User: A tyrosine on Pyocin-S1 immunity protein, from Pseudomonas aeruginosa, sits where the VH and VL loops of my antibody Fv meet.

Target: MKSKISEYTEKEFLEFVEDIYTNNKKKFPTEESHIQAVLEFKKLTEHPSGSDLLYYPNENREDSPAGVVKEVKEWRASKGLPGFKAG

Starting Fv: VH: QVQLVQSGAEVKKPGASVKVSCKGSGYIFTDYRIHWVRQAPGQRLEWIGEIILENLVTRYNQKFKGRVTLTVDISASTAYMELSSLRSEDTAVYYCARFDSVYPYLDIWGQGTLVTVSS VL: DVVMTQSPLSLPVTPGEPASISCRSSQSLTNPISLRRFNWYLQKPGQSPQLLIYGVSNRASGVPDRFSGSGSGTDFTLKISRVEAEDVGVYYCMQLSPNQPTFGQGTKVEIK

Modelled complex:
Amino acid sequence: MKSKISEYTEKEFLEFVEDIYTNNKKKFPTEESHIQAVLEFKKLTEHPSGSDLLYYPNENREDSPAGVVKEVKEWRASKGLPGFKAG
Amino acid sequence: QVQLVQSGAEVKKPGASVKVSCKGSGYIFTDYRIHWVRQAPGQRLEWIGEIILENLVTRYNQKFKGRVTLTVDISASTAYMELSSLRSEDTAVYYCARFDSVYPYLDIWGQGTLVTVSS
Amino acid sequence: DVVMTQSPLSLPVTPGEPASISCRSSQSLTNPISLRRFNWYLQKPGQSPQLLIYGVSNRASGVPDRFSGSGSGTDFTLKISRVEAEDVGVYYCMQLSPNQPTFGQGTKVEIK
Repeated sequence: MKSKISEYTEKEFLEFVEDIYTNNKKKFPTEESHIQAVLEFKKLTEHPSGSDLLYYPNENREDSPAGVVKEVKEWRASKGLPGFKAG
Repeated sequence: QVQLVQSGAEVKKPGASVKVSCKGSGYIFTDYRIHWVRQAPGQRLEWIGEIILENLVTRYNQKFKGRVTLTVDISASTAYMELSSLRSEDTAVYYCARFDSVYPYLDIWGQGTLVTVSS
Repeated sequence: DVVMTQSPLSLPVTPGEPASISCRSSQSLTNPISLRRFNWYLQKPGQSPQLLIYGVSNRASGVPDRFSGSGSGTDFTLKISRVEAEDVGVYYCMQLSPNQPTFGQGTKVEIK
């Protein structure tokens, strides 16, 4: 697992979020492994809302993996934090 | 053992305020949120609000906004709910409950605090 | 506001027989992350509520395997395969809406 969000392309991070949203059993064969993915999402994004980004999307954005990634990208840019890797 | 222990029963007059305490033990207090829920006699459980202990952000049920304040004393591992301008319909058992945002459920509940509002 | 509607509200049962409690949510929960927002609680007489089932179908620690949960979308079910005397109490479904938790009315299970 990559340790920083800047080690992900936007596409790779979107795929990670999609796997969380769908609870992809090939990636997360157990409840514990899916929960660890939610914790990893929190750690990678450093967003103050944490897992709420997954569970409680803001009403002004789409409740989808793409909506989550967009919110993370925009928030990090607004704080001057590193974005996704090019590619 | 993980537990939440609440302050004792309160009898109040209309217009007064009440402050209920909720002390956590057996776990890392700041790793969780504290939710407050009440149950009036014969009524369903009703959510009051939450406090996120990591960043002290609060959210309130709109029904109680303006009358409820949630606070915490982290060094004492104790959360507080203060409800002001009490009315007779605020007579209820008030619960605190621990919330794990990664498992979004209320896993540990306090024993409840009966608040009776009567003239 | 998300409304949770339980049926029946009163469920007298004979010990050893099955029981089934339905909960309907006004908000549809269809993807796996949103289903984690749906839980069942039991409030035994004189006690505070306790977590029974989380994420629709997962038993909380110490909950016997005679309890099971299922559902998706708007319709959820709690089943007790063989009711025991210790199972009496009020069962609540609960859903975490985008902004706040909401609870069903409760189903009082009692021995007849």

What surrounds it?

Model: That is target Y55, contacted by VH V102 and P104 and by VL I33, R36 and R37. Every structure and binding effect here is computed, not measured. Numbering runs sequentially along each chain; binder residues are marked VH or VL, and the rest are the target's.

User: True or false: VL F38W with VL P98R would cost some binding.

Model: False; predicted binding rises slightly, and this mutant becomes the current lead. In CDR-L3, VL P98 only grazes Y56, whereas arginine hydrogen-bonds to the P57 backbone and forms a salt bridge with E59. That may help, although VL W38, which makes no lasting contact, could also contribute.

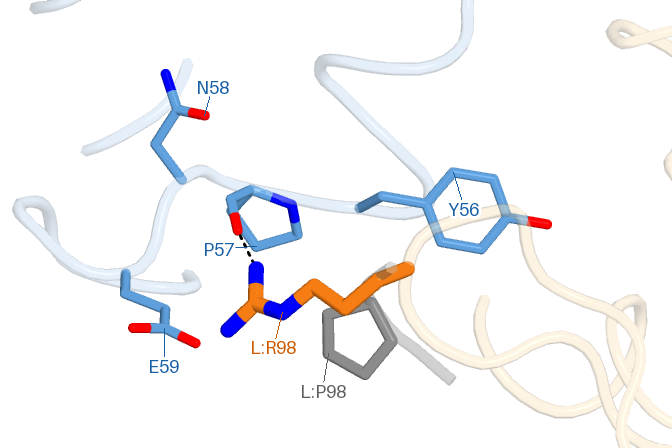
VL P98R is shown with the old side chain gray, the new one orange, and target Y56, P57, N58 and E59 blue. In every panel, a dashed line is a polar contact in that particular model; the text follows the consensus of the predictions, so the two can differ.

User: Real talk, is VH N55I with VH V102H bad news for binding?

Model: Yes, modelled binding suffers. In CDR-H3, VH V102 rests against I35, V38 and L39, and histidine keeps only L39 of that patch. A polar ring probably suits this hydrophobic surface poorly, outweighing VH I55's closer contact with P48.

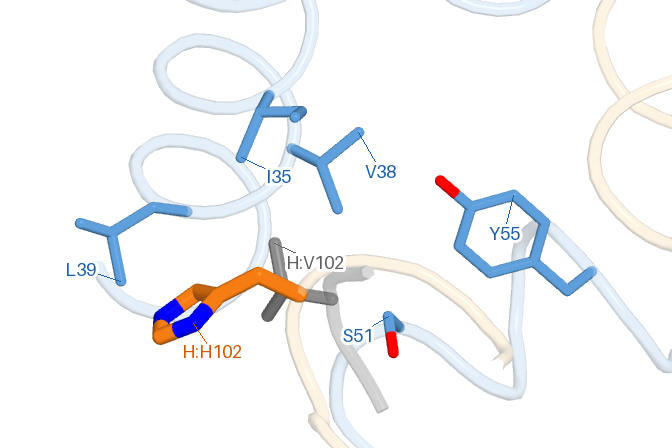
VH V102H is shown with target I35, V38, L39 and Y55.

User: How does VH V102R with VL N99K change affinity?

Model: It probably lowers it, by the prediction. Arginine keeps valine's backbone hydrogen bond to Y55 but loses V38 and brings charge to the hydrophobic patch, a plausible cost. The VL lysine touches Y56 as the asparagine does.

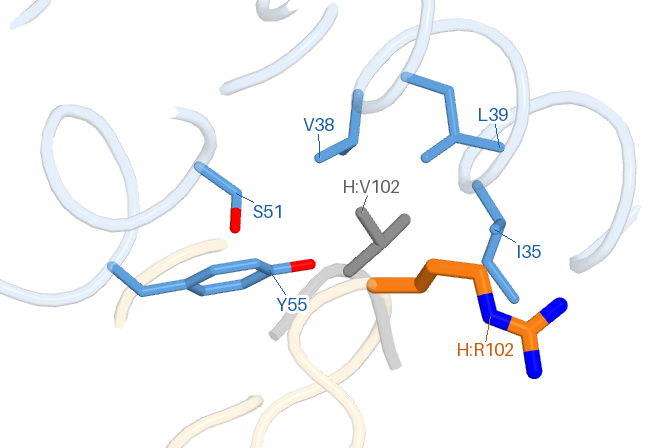
VH V102R is shown with target I35, V38, L39 and Y55.

User: True or false: VH Y103M with VL R98T would weaken binding.

Model: True, predicted binding falls. Methionine keeps the tyrosine's contact with I35, though neighbouring VH V102 loses its own. Threonine touches P57 but lacks arginine's hydrogen bond and E59 salt bridge. Either replacement could be responsible.

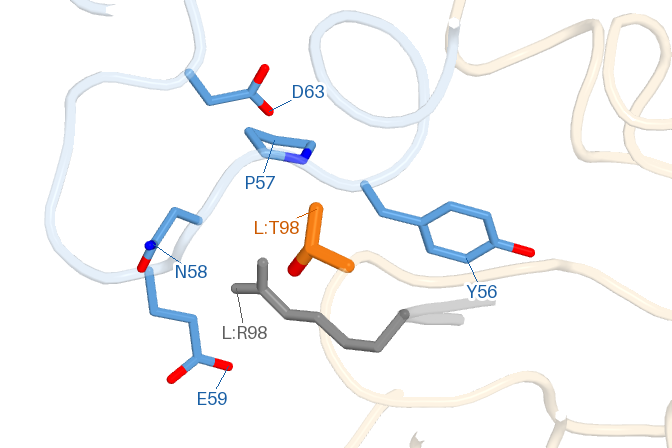
VL R98T is shown with target Y56, P57 and E59.

User: Is VH S101M with VH P104Y bad news?

Model: No, the prediction is neutral, so the current lead stays. Tyrosine keeps proline's Y55 contact and adds hydrogen bonds to S51 and D52, while methionine preserves the backbone bond to S51. VH V102 loses V38 and its bond to Y55, perhaps cancelling the gains.

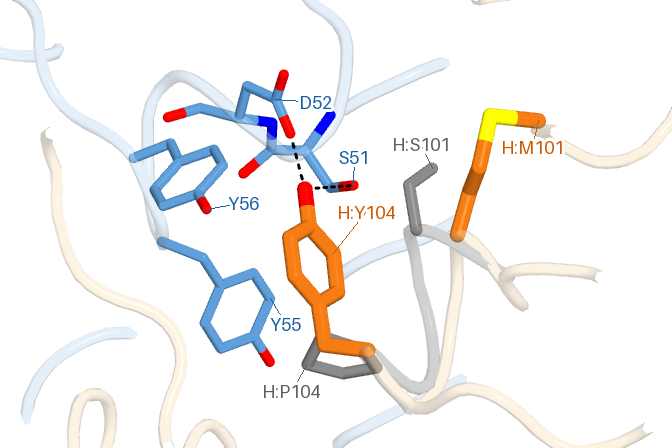
VH P104Y and VH S101M are shown with target S51, D52, Y55 and Y56.

User: What do VL N31L and VL P32N do to affinity?

Model: They are expected to lower it. In CDR-L1, VL position 31 trades Y21 for D63, putting a greasy leucine beside an acid, while VL position 32 still touches T22. VL R36 loses its hydrogen bonds to H34 and Y55, suggesting a disturbed loop.

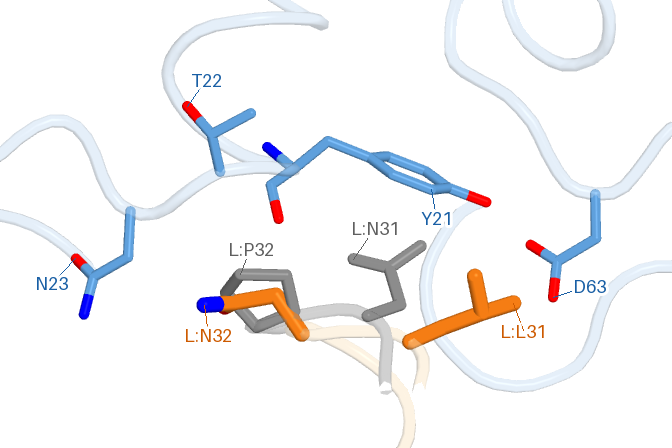
VL N31L and VL P32N are shown with target Y21, T22, N23 and D63.

User: True or false: VH S101L with VL R98Y would cost binding.

Model: True, computed binding drops. Tyrosine lies against P57 and E59 without arginine's hydrogen bond or salt bridge. Leucine keeps the backbone bond to S51, but adjacent VH V102 loses V38 and L39, so the damage may come from either chain.

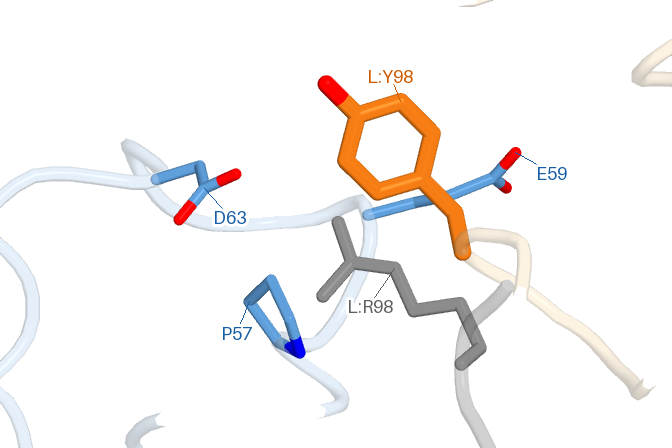
VL R98Y is shown with target P57, E59 and D63, the old binder overlaid on the new pose.

User: Real talk, is VH S101F with VL R36F bad news?

Model: No, predicted binding is about level, and the current lead stays. VL F36 still touches H34 and Y55 but gives up arginine's hydrogen bonds and E31 salt bridge. VH F101 adds L39 packing and a backbone bond to K42, possibly compensating, though a shifted pose clouds the comparison.

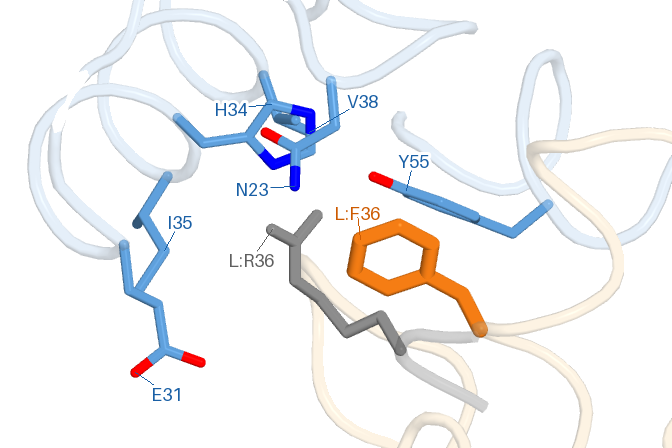
VL R36F is shown with target E31, H34 and Y55.

User: How does VH S101A with VL R98P change affinity?

Model: It probably leaves predicted affinity unchanged, and neither replacement is kept. Alanine preserves the S51 bond, which needs only backbone. Returning to proline removes the P57 and E59 contacts at no evident cost. The contacts don't explain that, and it cautions against treating VL R98 as essential.

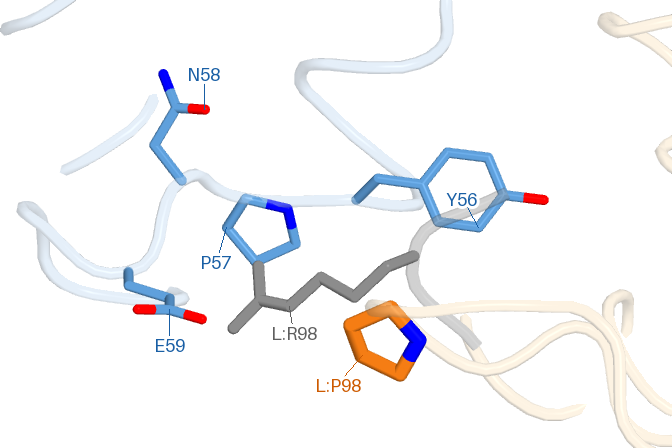
VL R98P is shown with target Y56, P57 and E59.

User: True or false: VL R36H with VL N58R would lose some binding.

Model: True, modelled binding weakens. Histidine keeps Y55 packing but loses the E31 salt bridge and the bonds to H34 and Y55. In CDR-L2, VL R58 turns a glancing E31 contact into a salt bridge, yet sits near positive K25, which may offset the benefit.

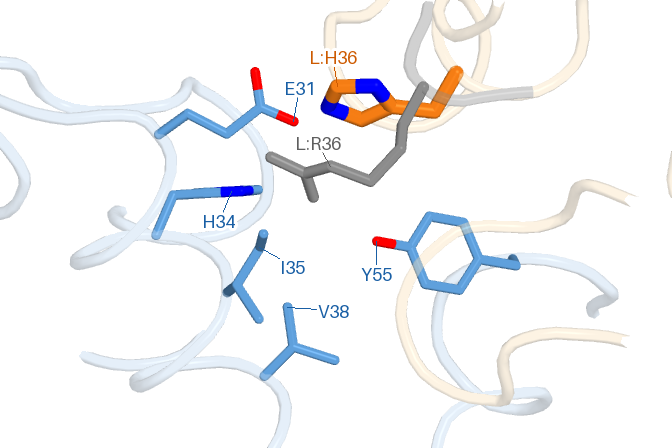
VL R36H is shown with target E31, H34 and Y55.

User: Is VH R33N with VH P104F bad news for binding?

Model: No, predicted binding rises slightly, making this mutant the current lead. Phenylalanine reaches both Y55 and Y56, where proline meets only Y55. That aromatic packing may outweigh the D52 salt bridge lost with VH R33 in CDR-H1.

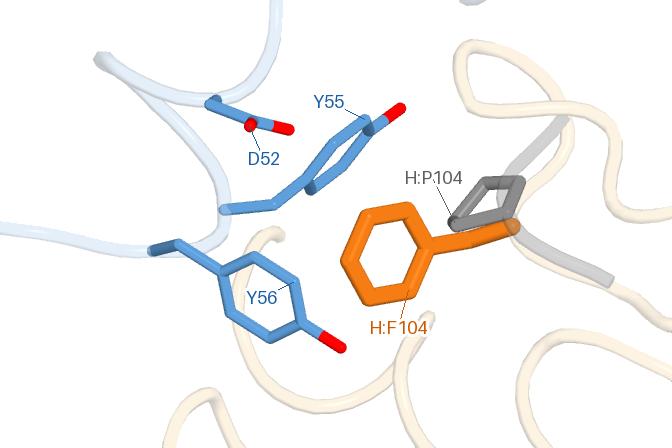
VH P104F is shown with target D52, Y55 and Y56.

User: How does VH F104T with VL R37Q affect affinity?

Model: Expected affinity hardly moves, so the current lead stands. Threonine keeps Y55 but loses Y56. Glutamine trades arginine's bond to the Y55 backbone for packing on Y55 and a hydrogen bond to Y56, perhaps making up for the missing ring.

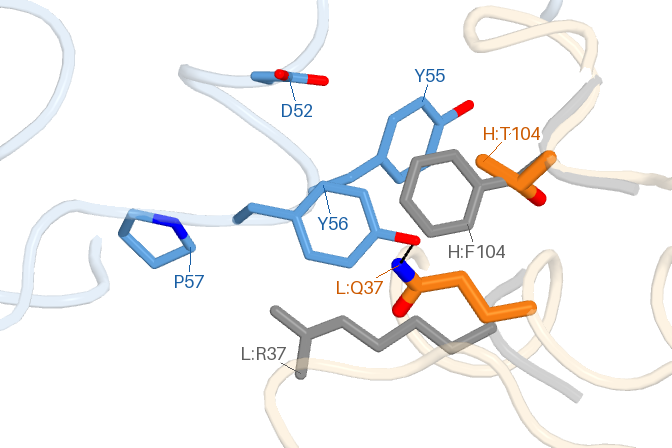
VL R37Q and VH F104T are shown with target D52, Y55, Y56 and P57.

User: True or false: VH N33R with VL S34A would cost binding.

Model: False; the predicted gain is large, and this mutant becomes the current lead. Arginine restores the D52 salt bridge where asparagine has no stable contact, now alongside VH F104. That is the likeliest explanation, but VL S34A could act indirectly, although neither serine nor alanine holds a target contact.

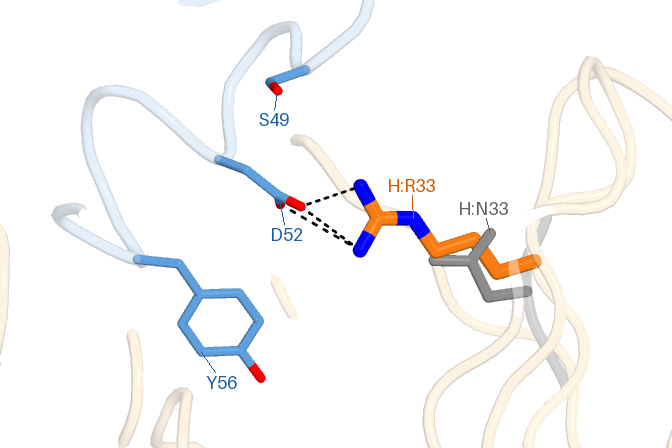
VH N33R is shown with target S49, D52 and Y56.

User: Real talk, is VH S101N with VL N31R bad news?

Model: Yes, computed binding suffers. Asparagine adds hydrogen bonds to K42 and S51 beyond serine's backbone bond, and the VL arginine turns a faint D63 contact into a salt bridge. VL I33 loses L54, but the contacts don't readily explain the decline.

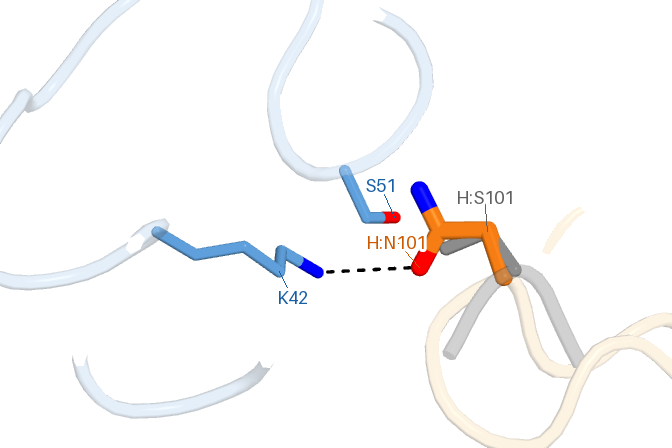
VH S101N is shown with target K42 and S51.

User: How does VH F104V with VL Y54K change affinity?

Model: It is predicted to lower it. Valine keeps Y55 but misses Y56, and the lysine loses the framework tyrosine's packing on E31 without forming a salt bridge. Either loss could matter.

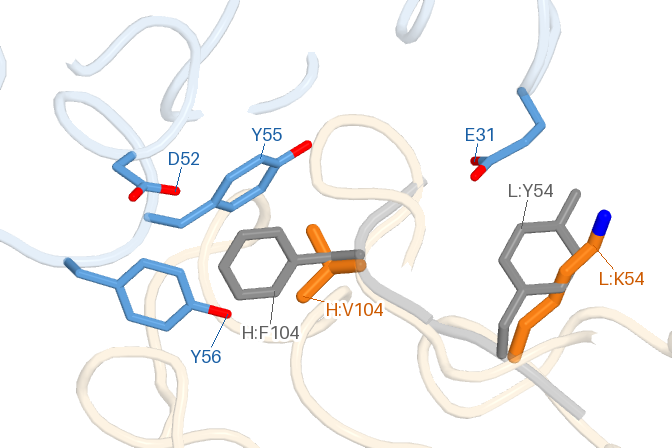
VH F104V and VL Y54K are shown with target E31, D52, Y55 and Y56.

User: Which design comes out best, and what does this target want?

Model: The best carries VH P104F with VL S34A, F38W and P98R, and is predicted to bind far better than the start.

Its sequence: VH: QVQLVQSGAEVKKPGASVKVSCKGSGYIFTDYRIHWVRQAPGQRLEWIGEIILENLVTRYNQKFKGRVTLTVDISASTAYMELSSLRSEDTAVYYCARFDSVYFYLDIWGQGTLVTVSS VL: DVVMTQSPLSLPVTPGEPASISCRSSQSLTNPIALRRWNWYLQKPGQSPQLLIYGVSNRASGVPDRFSGSGSGTDFTLKISRVEAEDVGVYYCMQLSRNQPTFGQGTKVEIK

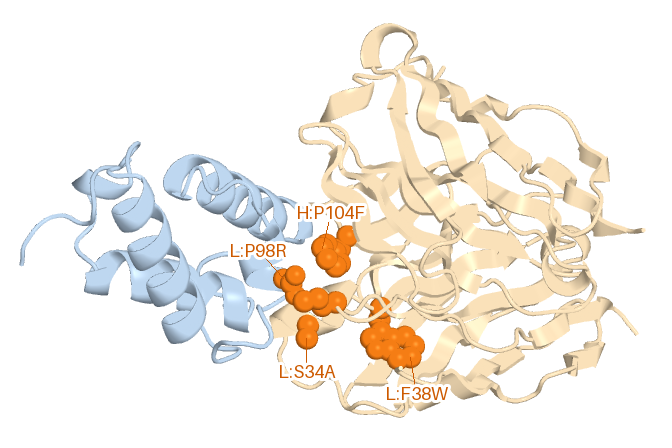
The whole complex is shown with the target pale blue, the binder pale orange, and side chains that differ from the start as orange spheres.

The predictions favor covering Y55 and Y56, here with phenylalanine at VH 104 alongside VL I33 and R37, although VH T104 paired with VL Q37 does comparably. They favor compact, hydrophobic valine at VH 102 against I35, V38 and L39, with arginines at VH 33 and VL 36 facing D52 and E31. Arginine at VL 98 bonds to the target backbone in the best design but appears dispensable, and VH 101 holds S51 through its backbone with every side chain tried.

The predictions disfavor large polar or charged residues at VH 102 and disturbing VL 31 and 32, and extra polar contacts do not reliably improve predicted binding. Because the replacements come in pairs, each preference at a single position remains an inference.